The target is a dinitrogenase iron-molybdenum cofactor biosynthesis domain-containing protein from Deferribacter.

Target sequence: MKILVTALKDDVNEKMDPRFGRARYWYVYDTEKNEGYFIDNSKNMSLDHGAGIQAATSIVDEGVDVLITGSVGPKAFSVLEANNIRIFKGYADLSVKENIEGFNKDELEEIQSAGKPHI

Starting nanobody, numbered sequentially: QVQLQESGGGLVQAGGSLRLSCAASGITVSSYVLAWYRQTPGKQRERIAIIGFLGDTDYVDSVKGRFTISRDDAKNTMYLQMNSLIPEDTAVYYCNLVKRFRDGDEDFWGRGTQVTVSS

Structure prediction before any mutation:
């Protein structure tokens, strides 16, 4: 299973980024191999429009099963849902590593609707 | 400057044990996947043990049950405990720190330490 966490920096001990489309880095973790890799998302950060759609498309192309982020806009949510990508709300005050651990322990809330704070 | 300082290599009789250490400076090991490699003359460098930032380990079959990789992030150090050594374990042993990116890796290597197992 591949888990993607939106991240502020290229370091698993630094905080996740609750911004979906404009996060500087993505950390992709493979739970079967117990290893992962970073993706530099700087191209999407500079977009005036459509950063969420581009991010969602790129995540689909990466073969991600689970997305951990803060919130997802309606258009991006539709792309992710259509591709069976489950979305979970991360804790923005916790690290990338801690959010992966939280997901593994079923401690994160699943985002099941688009365009609103995931209360 | 990043420096990896290996220690604990040397000459040992078959059936003996060695403990290799790799101390890092200029870098925080907790953000990295840690590995031990070895190389014998005429062969490619082989990864023999790996430990992730979540503590999960994997080994090649030839060392399973005899070698144990560990990390002490508080001391910024990793270890390889080598038990029941055999002459085929004779090699140069390298520590490796790696942070993976989709488009390449950021990795650091020790200079290597010779382990020689006499029959």
């Amino acid at each position: 299973m591949k888990i993607l966490v939106t991240a502020l920096k290229d370091d698993v001990n630094e905080k996740m980024d609750p911004r979906f489309g404009r996060a500087r880095y993505w950390y992709v973790y493979d739970t079967e191999k117990n290893e992962g890799y970073f993706i530099d998302n700087s191209k999407n950060m500079s977009l005036d429009h459509g950063a969420g759609i581009q991010a969602a498309t790129s995540i689909v192309d990466e073969g991600v099963d689970v997305l951990i982020t803060g919130s997802v806009g309606p258009k991006a949510f539709s792309v992710l849902e259509a591709n069976n990508i489950r979305i979970f709300k991360g804790y923005a005050d916790l690290s990338v590593k801690e959010n992966i651990e939280g997901f593994n322990k079923d401690e994160l809330e699943e985002i099941q609707s688009a365009g609103k704070p995931h209360i | 400057q990043v420096q990896l300082q290996e220690s604990g290599g040397g000459l040992v009789q078959a059936g003996g044990s060695l403990r290799l250490s790799c101390a890092a400076s200029g870098i925080t090991v907790s953000s990295y996947v840690l590995a031990w490699y070895r190389q014998t003359p005429g062969k490619q460098r082989e990864r023999i043990a790996i430990i992730g930032f979540l503590g999960d380990t994997d080994y090649v079959d030839s060392v399973k049950g005899r070698f144990t990789i560990s990390r002490d992030d508080a001391k910024n150090t990793m270890y390889l405990q080598m038990n029941s050594l055999i002459p085929e374990d004779t090699a140069v042993y390298y520590c490796n720190l790696v942070k993976r990116f989709r488009d390449g890796d950021e990795d650091f290597w020790g200079r290597g330490t010779q382990v020689t197992v006499s029959s």

Every structure and outcome here is a computer prediction, and none is a laboratory measurement.

Step 1 makes F101E and R102Y in the binder's CDR3. F101 touches target D10 and F38. R102 lies against target Y37 and I39, forms a salt bridge with E62 and shares backbone hydrogen bonding with F38. How do the replacements fare?

Prediction: The pair is expected to be severely damaging, leaving no reliable binding arrangement. An acid near target D10 and the loss of the charge facing E62 are both plausible causes.

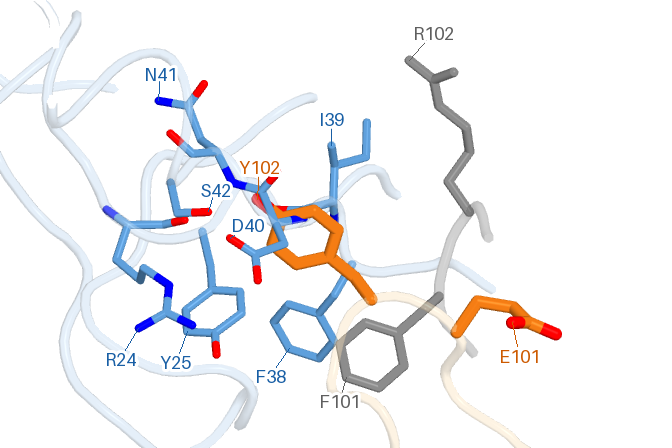
F101E and R102Y, overlaid on the earlier pose near target F38 and I39, with old side chains gray, new ones orange and target residues blue. In every panel, a dashed line is a polar contact in that particular model; the text counts only contacts that most of the models share.

Step 2 tries F101V alone, at the binder's contact with target D10 and F38. What does a smaller hydrophobic side chain do here?

Prediction: A large predicted loss follows, and the complex cannot be modelled with confidence. Valine probably lacks the reach and flat face that let a ring cover target F38.

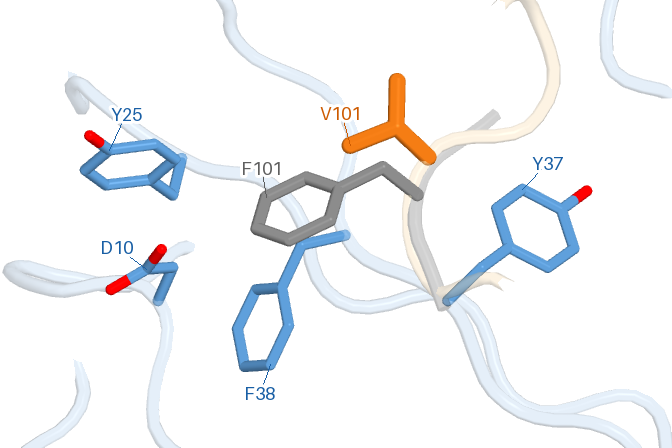
F101V beside target D10 and F38.

Step 3 combines L54V and R100Y. In CDR2, L54 rests against target Y29, K97 and E101. In CDR3, R100 touches target Y37, pairs its backbone with F38 and forms a salt bridge with E35. What comes of shrinking one and making the other aromatic?

Prediction: The variant is expected to be a much weaker binder, with no dependable placement. Shorter reach at 54 or lost charge at 100 could be responsible.

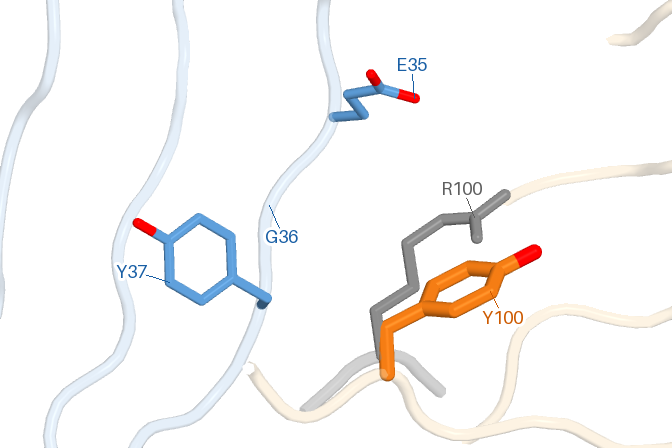
R100Y near target E35, G36 and Y37.

Step 4 makes F101Y, adding a hydroxyl to the binder ring that meets target D10 and F38. How is it received?

Prediction: The edit is predicted to boost binding, and this design becomes the current lead. Y101 keeps both contacts and adds a hydrogen bond to target D10. Tyrosine seems to suit both neighbors, offering a ring to the aromatic one and a donor to the acidic one.

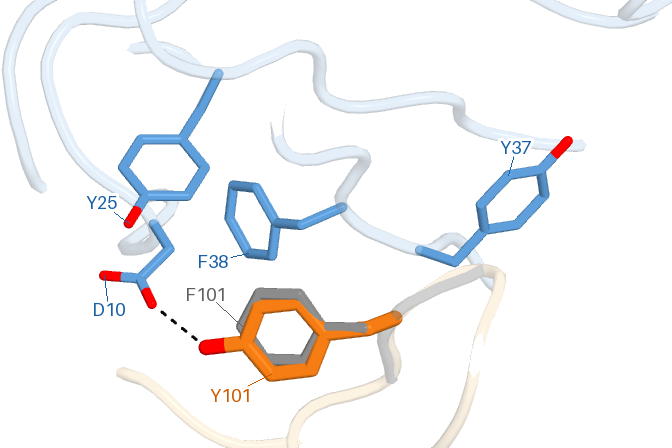
F101Y with target D10, Y25, Y37 and F38.

Step 5 pairs T28D with F53I. T28, in CDR1, has no lasting contact with the target. F53, in CDR2, sits against target V12, Y27 and K97, and forms a backbone hydrogen bond with K97. Which way does the pair move binding?

Prediction: This design is predicted to bind better, so both edits join F101Y in the current lead. D28 makes no steady contact either, while I53 keeps V12, Y27 and the backbone bond but no longer nestles against K97. Isoleucine may fit this hydrophobic spot more comfortably, though neither edit can be credited separately.

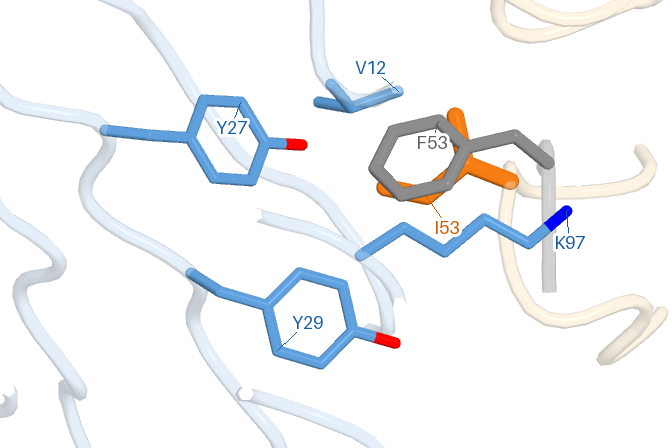
F53I among target V12, Y27, Y29 and K97.

Step 6 makes I53F and Y101Q. Binder I53 touches target V12 and Y27 and bonds through its backbone to K97, while Y101 engages target D10 and F38. What happens with a ring at 53 and an amide at 101?

Prediction: Predicted binding falls sharply, and the binder's position becomes uncertain. Earlier designs accommodate F53, so suspicion falls mainly on glutamine, which can form hydrogen bonds but has no ring for target F38.

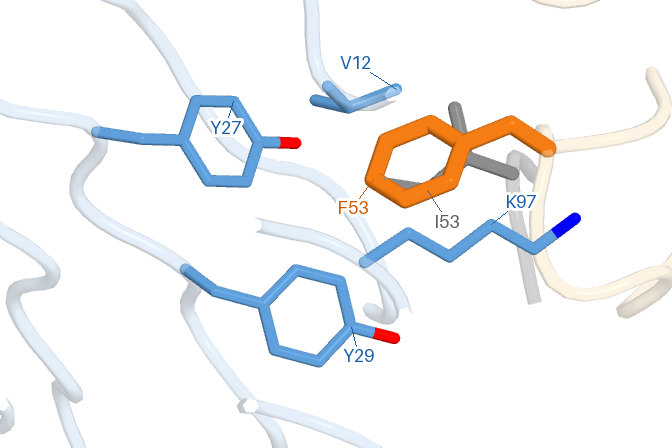
I53F with target V12, Y27, Y29 and K97.

Step 7 introduces S30G and D107E. S30, in CDR1, hydrogen bonds to target N13 through both backbone and side chain. D107, in CDR3, has no consistent target contact. How much do these edits matter?

Prediction: They are predicted to be tolerated, with binding about unchanged, and are not carried forward. G30 only grazes target V12 and N13, and E107 stays unengaged. Binder S31 trades its bond to target N13 for one to the V12 backbone, binder I53 reaches target Y29, and binder D28 approaches the like-charged target D11. These shifts may roughly cancel.

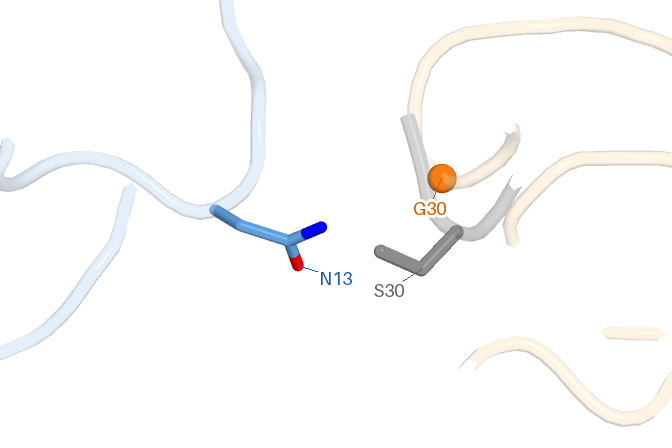
S30G next to target N13.

Step 8 brings together S31M and R102F. S31, in CDR1, hydrogen bonds to target D11 and N13. R102 meets target Y37, F38 and I39 and pairs with E62. How do hydrophobic residues fare in their places?

Prediction: Together they are predicted to diminish binding greatly, and no convincing complex emerges. Methionine cannot reproduce serine's hydrogen bonding, and phenylalanine cannot form a salt bridge, so either might explain it.

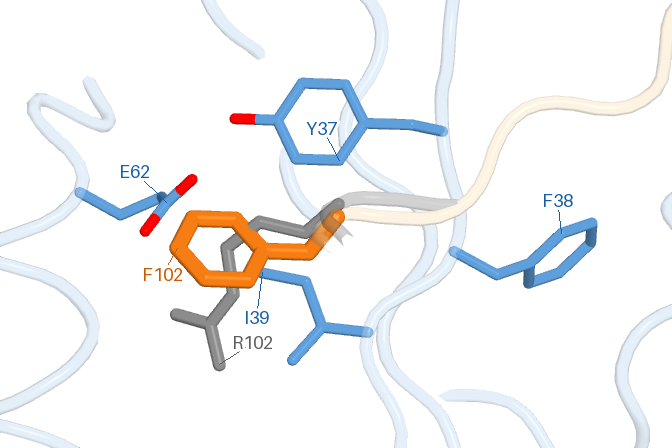
R102F beside target Y37, F38, I39 and E62.

Step 9 tests Y101R. The binder's tyrosine contacts target D10 and F38 and hydrogen bonds to D10. What does a positive charge do beside that acid?

Prediction: The result is a large predicted loss. R101 does form a salt bridge with target D10, but gives up F38. Binder S30 loses its backbone bond to target N13, and binder R102 leaves target Y37, while binder R47 and I50 pick up target E35. The binder appears to shift without the ring, and the new charge pairs apparently cannot compensate.

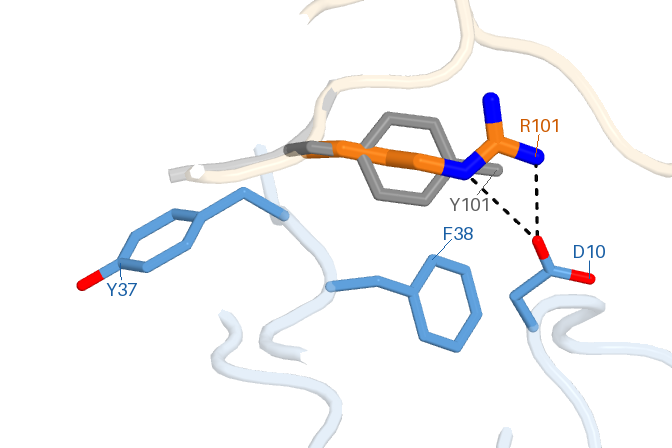
Y101R with target D10, Y37 and F38.

Step 10 makes L54F, where the binder's leucine lies against target Y29, K97 and E101. What is the effect of a larger, aromatic side chain?

Prediction: The edit is predicted to be advantageous and enters the current lead. F54 retains those neighbors and also reaches target I100. The ring likely fills more of the space between the Y29 strand and the helix bearing K97, I100 and E101.

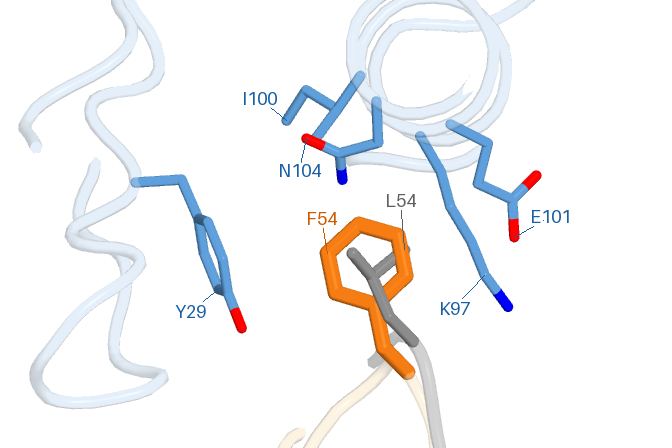
L54F among target Y29, K97, I100 and E101.

Step 11 tries Y101T in place of the binder tyrosine that touches target F38 and bonds to D10. How does a hydroxyl on a short side chain compare?

Prediction: This version is expected to be a far weaker binder, without a trustworthy docked structure. Like valine, threonine is probably too short to span these target residues.

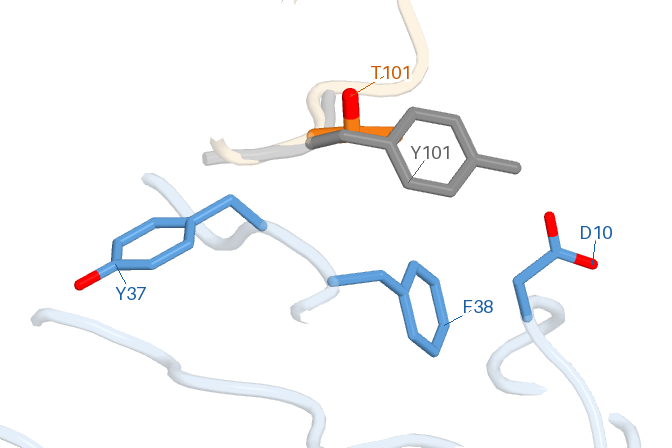
Y101T near target D10, Y37 and F38.

Step 12 makes R100L. In the current lead, binder R100 leans on target Y37 and pairs its backbone with F38, though its earlier salt bridge to E35 is absent. What does leucine change?

Prediction: The variant is predicted to bind worse. L100 keeps the same contacts, so they do not explain the decline. Arginine may offer a looser attraction to the acidic surface nearby.

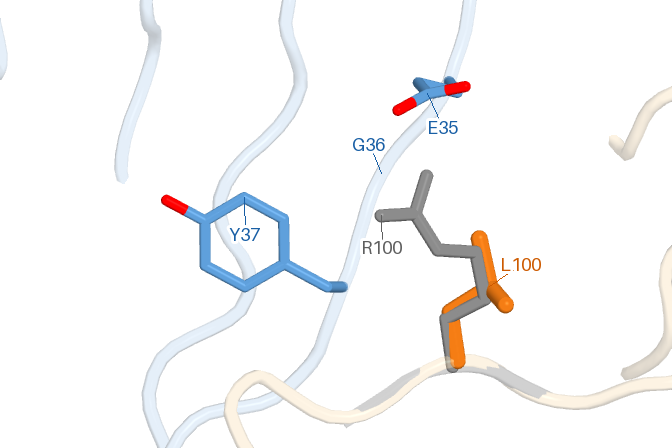
R100L alongside target E35, G36 and Y37.

Step 13 tests S31V, at the binder serine that hydrogen bonds to target D11 and N13. How does a small nonpolar residue fare?

Prediction: The edit is predicted to be highly damaging. V31 still touches both residues but bonds to neither, and binder S30 loses its backbone bond to target N13. Valine probably covers these polar groups without satisfying them.

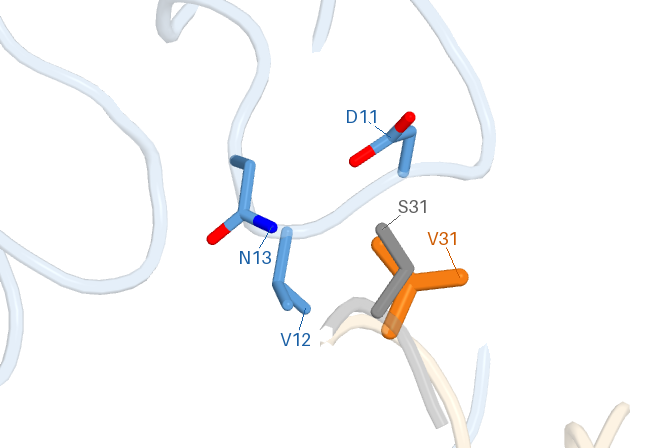
S31V against target D11, V12 and N13.

Step 14 combines Y101H and R102L. Binder Y101 engages target D10 and F38, and R102 contacts target Y37, F38, I39 and E62. What follows from a smaller ring and an uncharged neighbor?

Prediction: A steep drop in predicted binding follows. H101 keeps tyrosine's contacts, including the hydrogen bond, and L102 keeps arginine's apart from the salt bridge to target E62. That missing bridge is the visible difference, but histidine may contribute too.

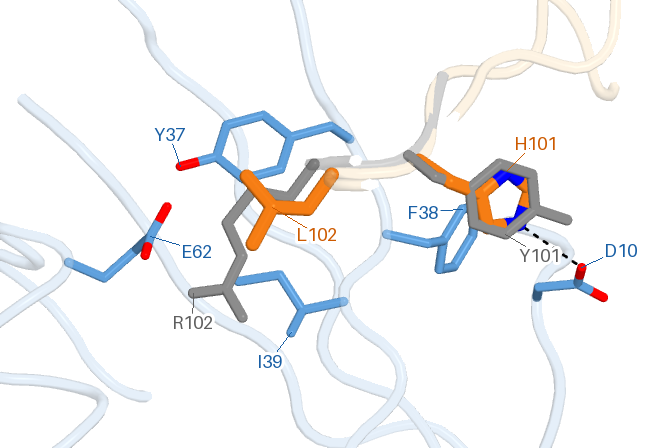
Y101H and R102L with target D10, Y37, F38, I39 and E62.

Step 15 makes F54W and Y101D. Binder F54 sits among target Y29, K97, I100 and E101, while Y101 meets target D10 and F38. What results from enlarging one ring and swapping the other for an acid?

Prediction: The pair is predicted to bind far worse, and no well-defined complex is found. Aspartate removes the ring and may repel target D10, which could suffice, so tryptophan's own effect remains unknown.

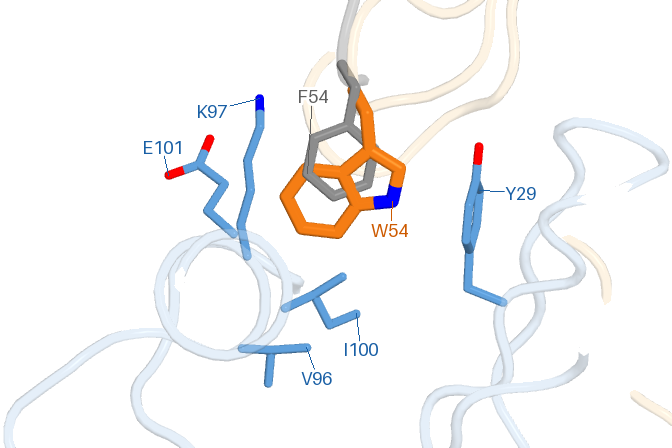
F54W near target Y29, K97, I100 and E101.

Step 16 pairs I53T with Y101H. Binder I53 touches target V12 and Y27 and has a backbone bond to K97. Y101 contacts target D10 and F38. How do smaller, more polar residues compare?

Prediction: They are predicted to diminish binding heavily. T53 keeps V12 and the backbone bond but loses Y27, while H101 again preserves tyrosine's contacts. Reduced hydrophobic cover at 53 may matter, although histidine features in both this loss and step 14 and could share the blame.

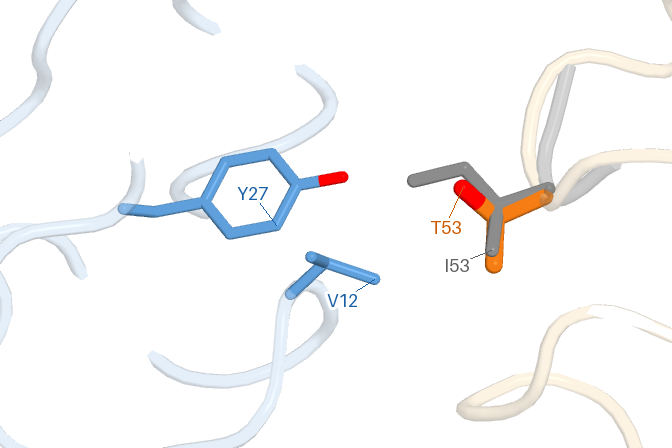
I53T beside target V12 and Y27.

The best design overall comes from step 10 and carries T28D, F53I, L54F and F101Y. It is predicted to bind far better than the starting nanobody, with a confidently modelled interface.

Final sequence: QVQLQESGGGLVQAGGSLRLSCAASGIDVSSYVLAWYRQTPGKQRERIAIIGIFGDTDYVDSVKGRFTISRDDAKNTMYLQMNSLIPEDTAVYYCNLVKRYRDGDEDFWGRGTQVTVSS

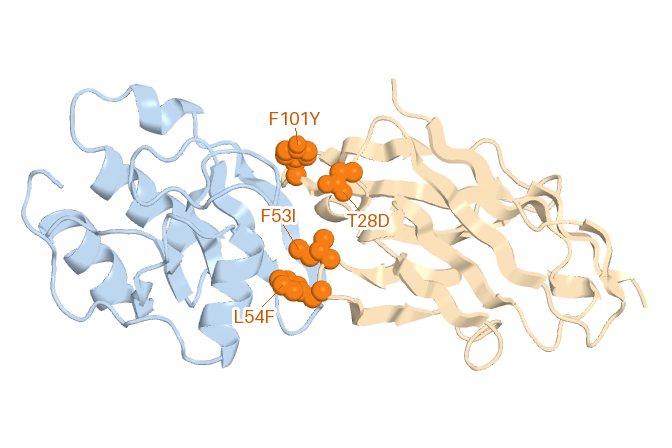
The whole final complex, with the target pale blue, the binder pale orange and the side chains that differ from the start as orange spheres.

For this target, the predictions favor a CDR3 whose backbone pairs with the strand at target F38, with tyrosine at binder 101 covering F38 and hydrogen bonding to D10. Phenylalanine is the next choice there, while valine, threonine and arginine each bring large predicted losses. Arginine is preferred over leucine at binder 100. Arginine at 102, facing target E62, also looks worth keeping, although it is never edited alone.

In CDR2, the predictions favor hydrophobic side chains: isoleucine at 53 against target V12 and Y27, which arrives together with D28, and phenylalanine at 54 between target Y29 and the helix. In CDR1, they favor a small hydrogen-bonding residue at 31 for target D11 and N13, while 30 appears more forgiving. Binder K99 and D56, touching target D10 and N34 respectively, remain untested. The changes to avoid are removing the ring at 101, making 31 nonpolar and, less certainly, stripping the positive charge from 100 or 102.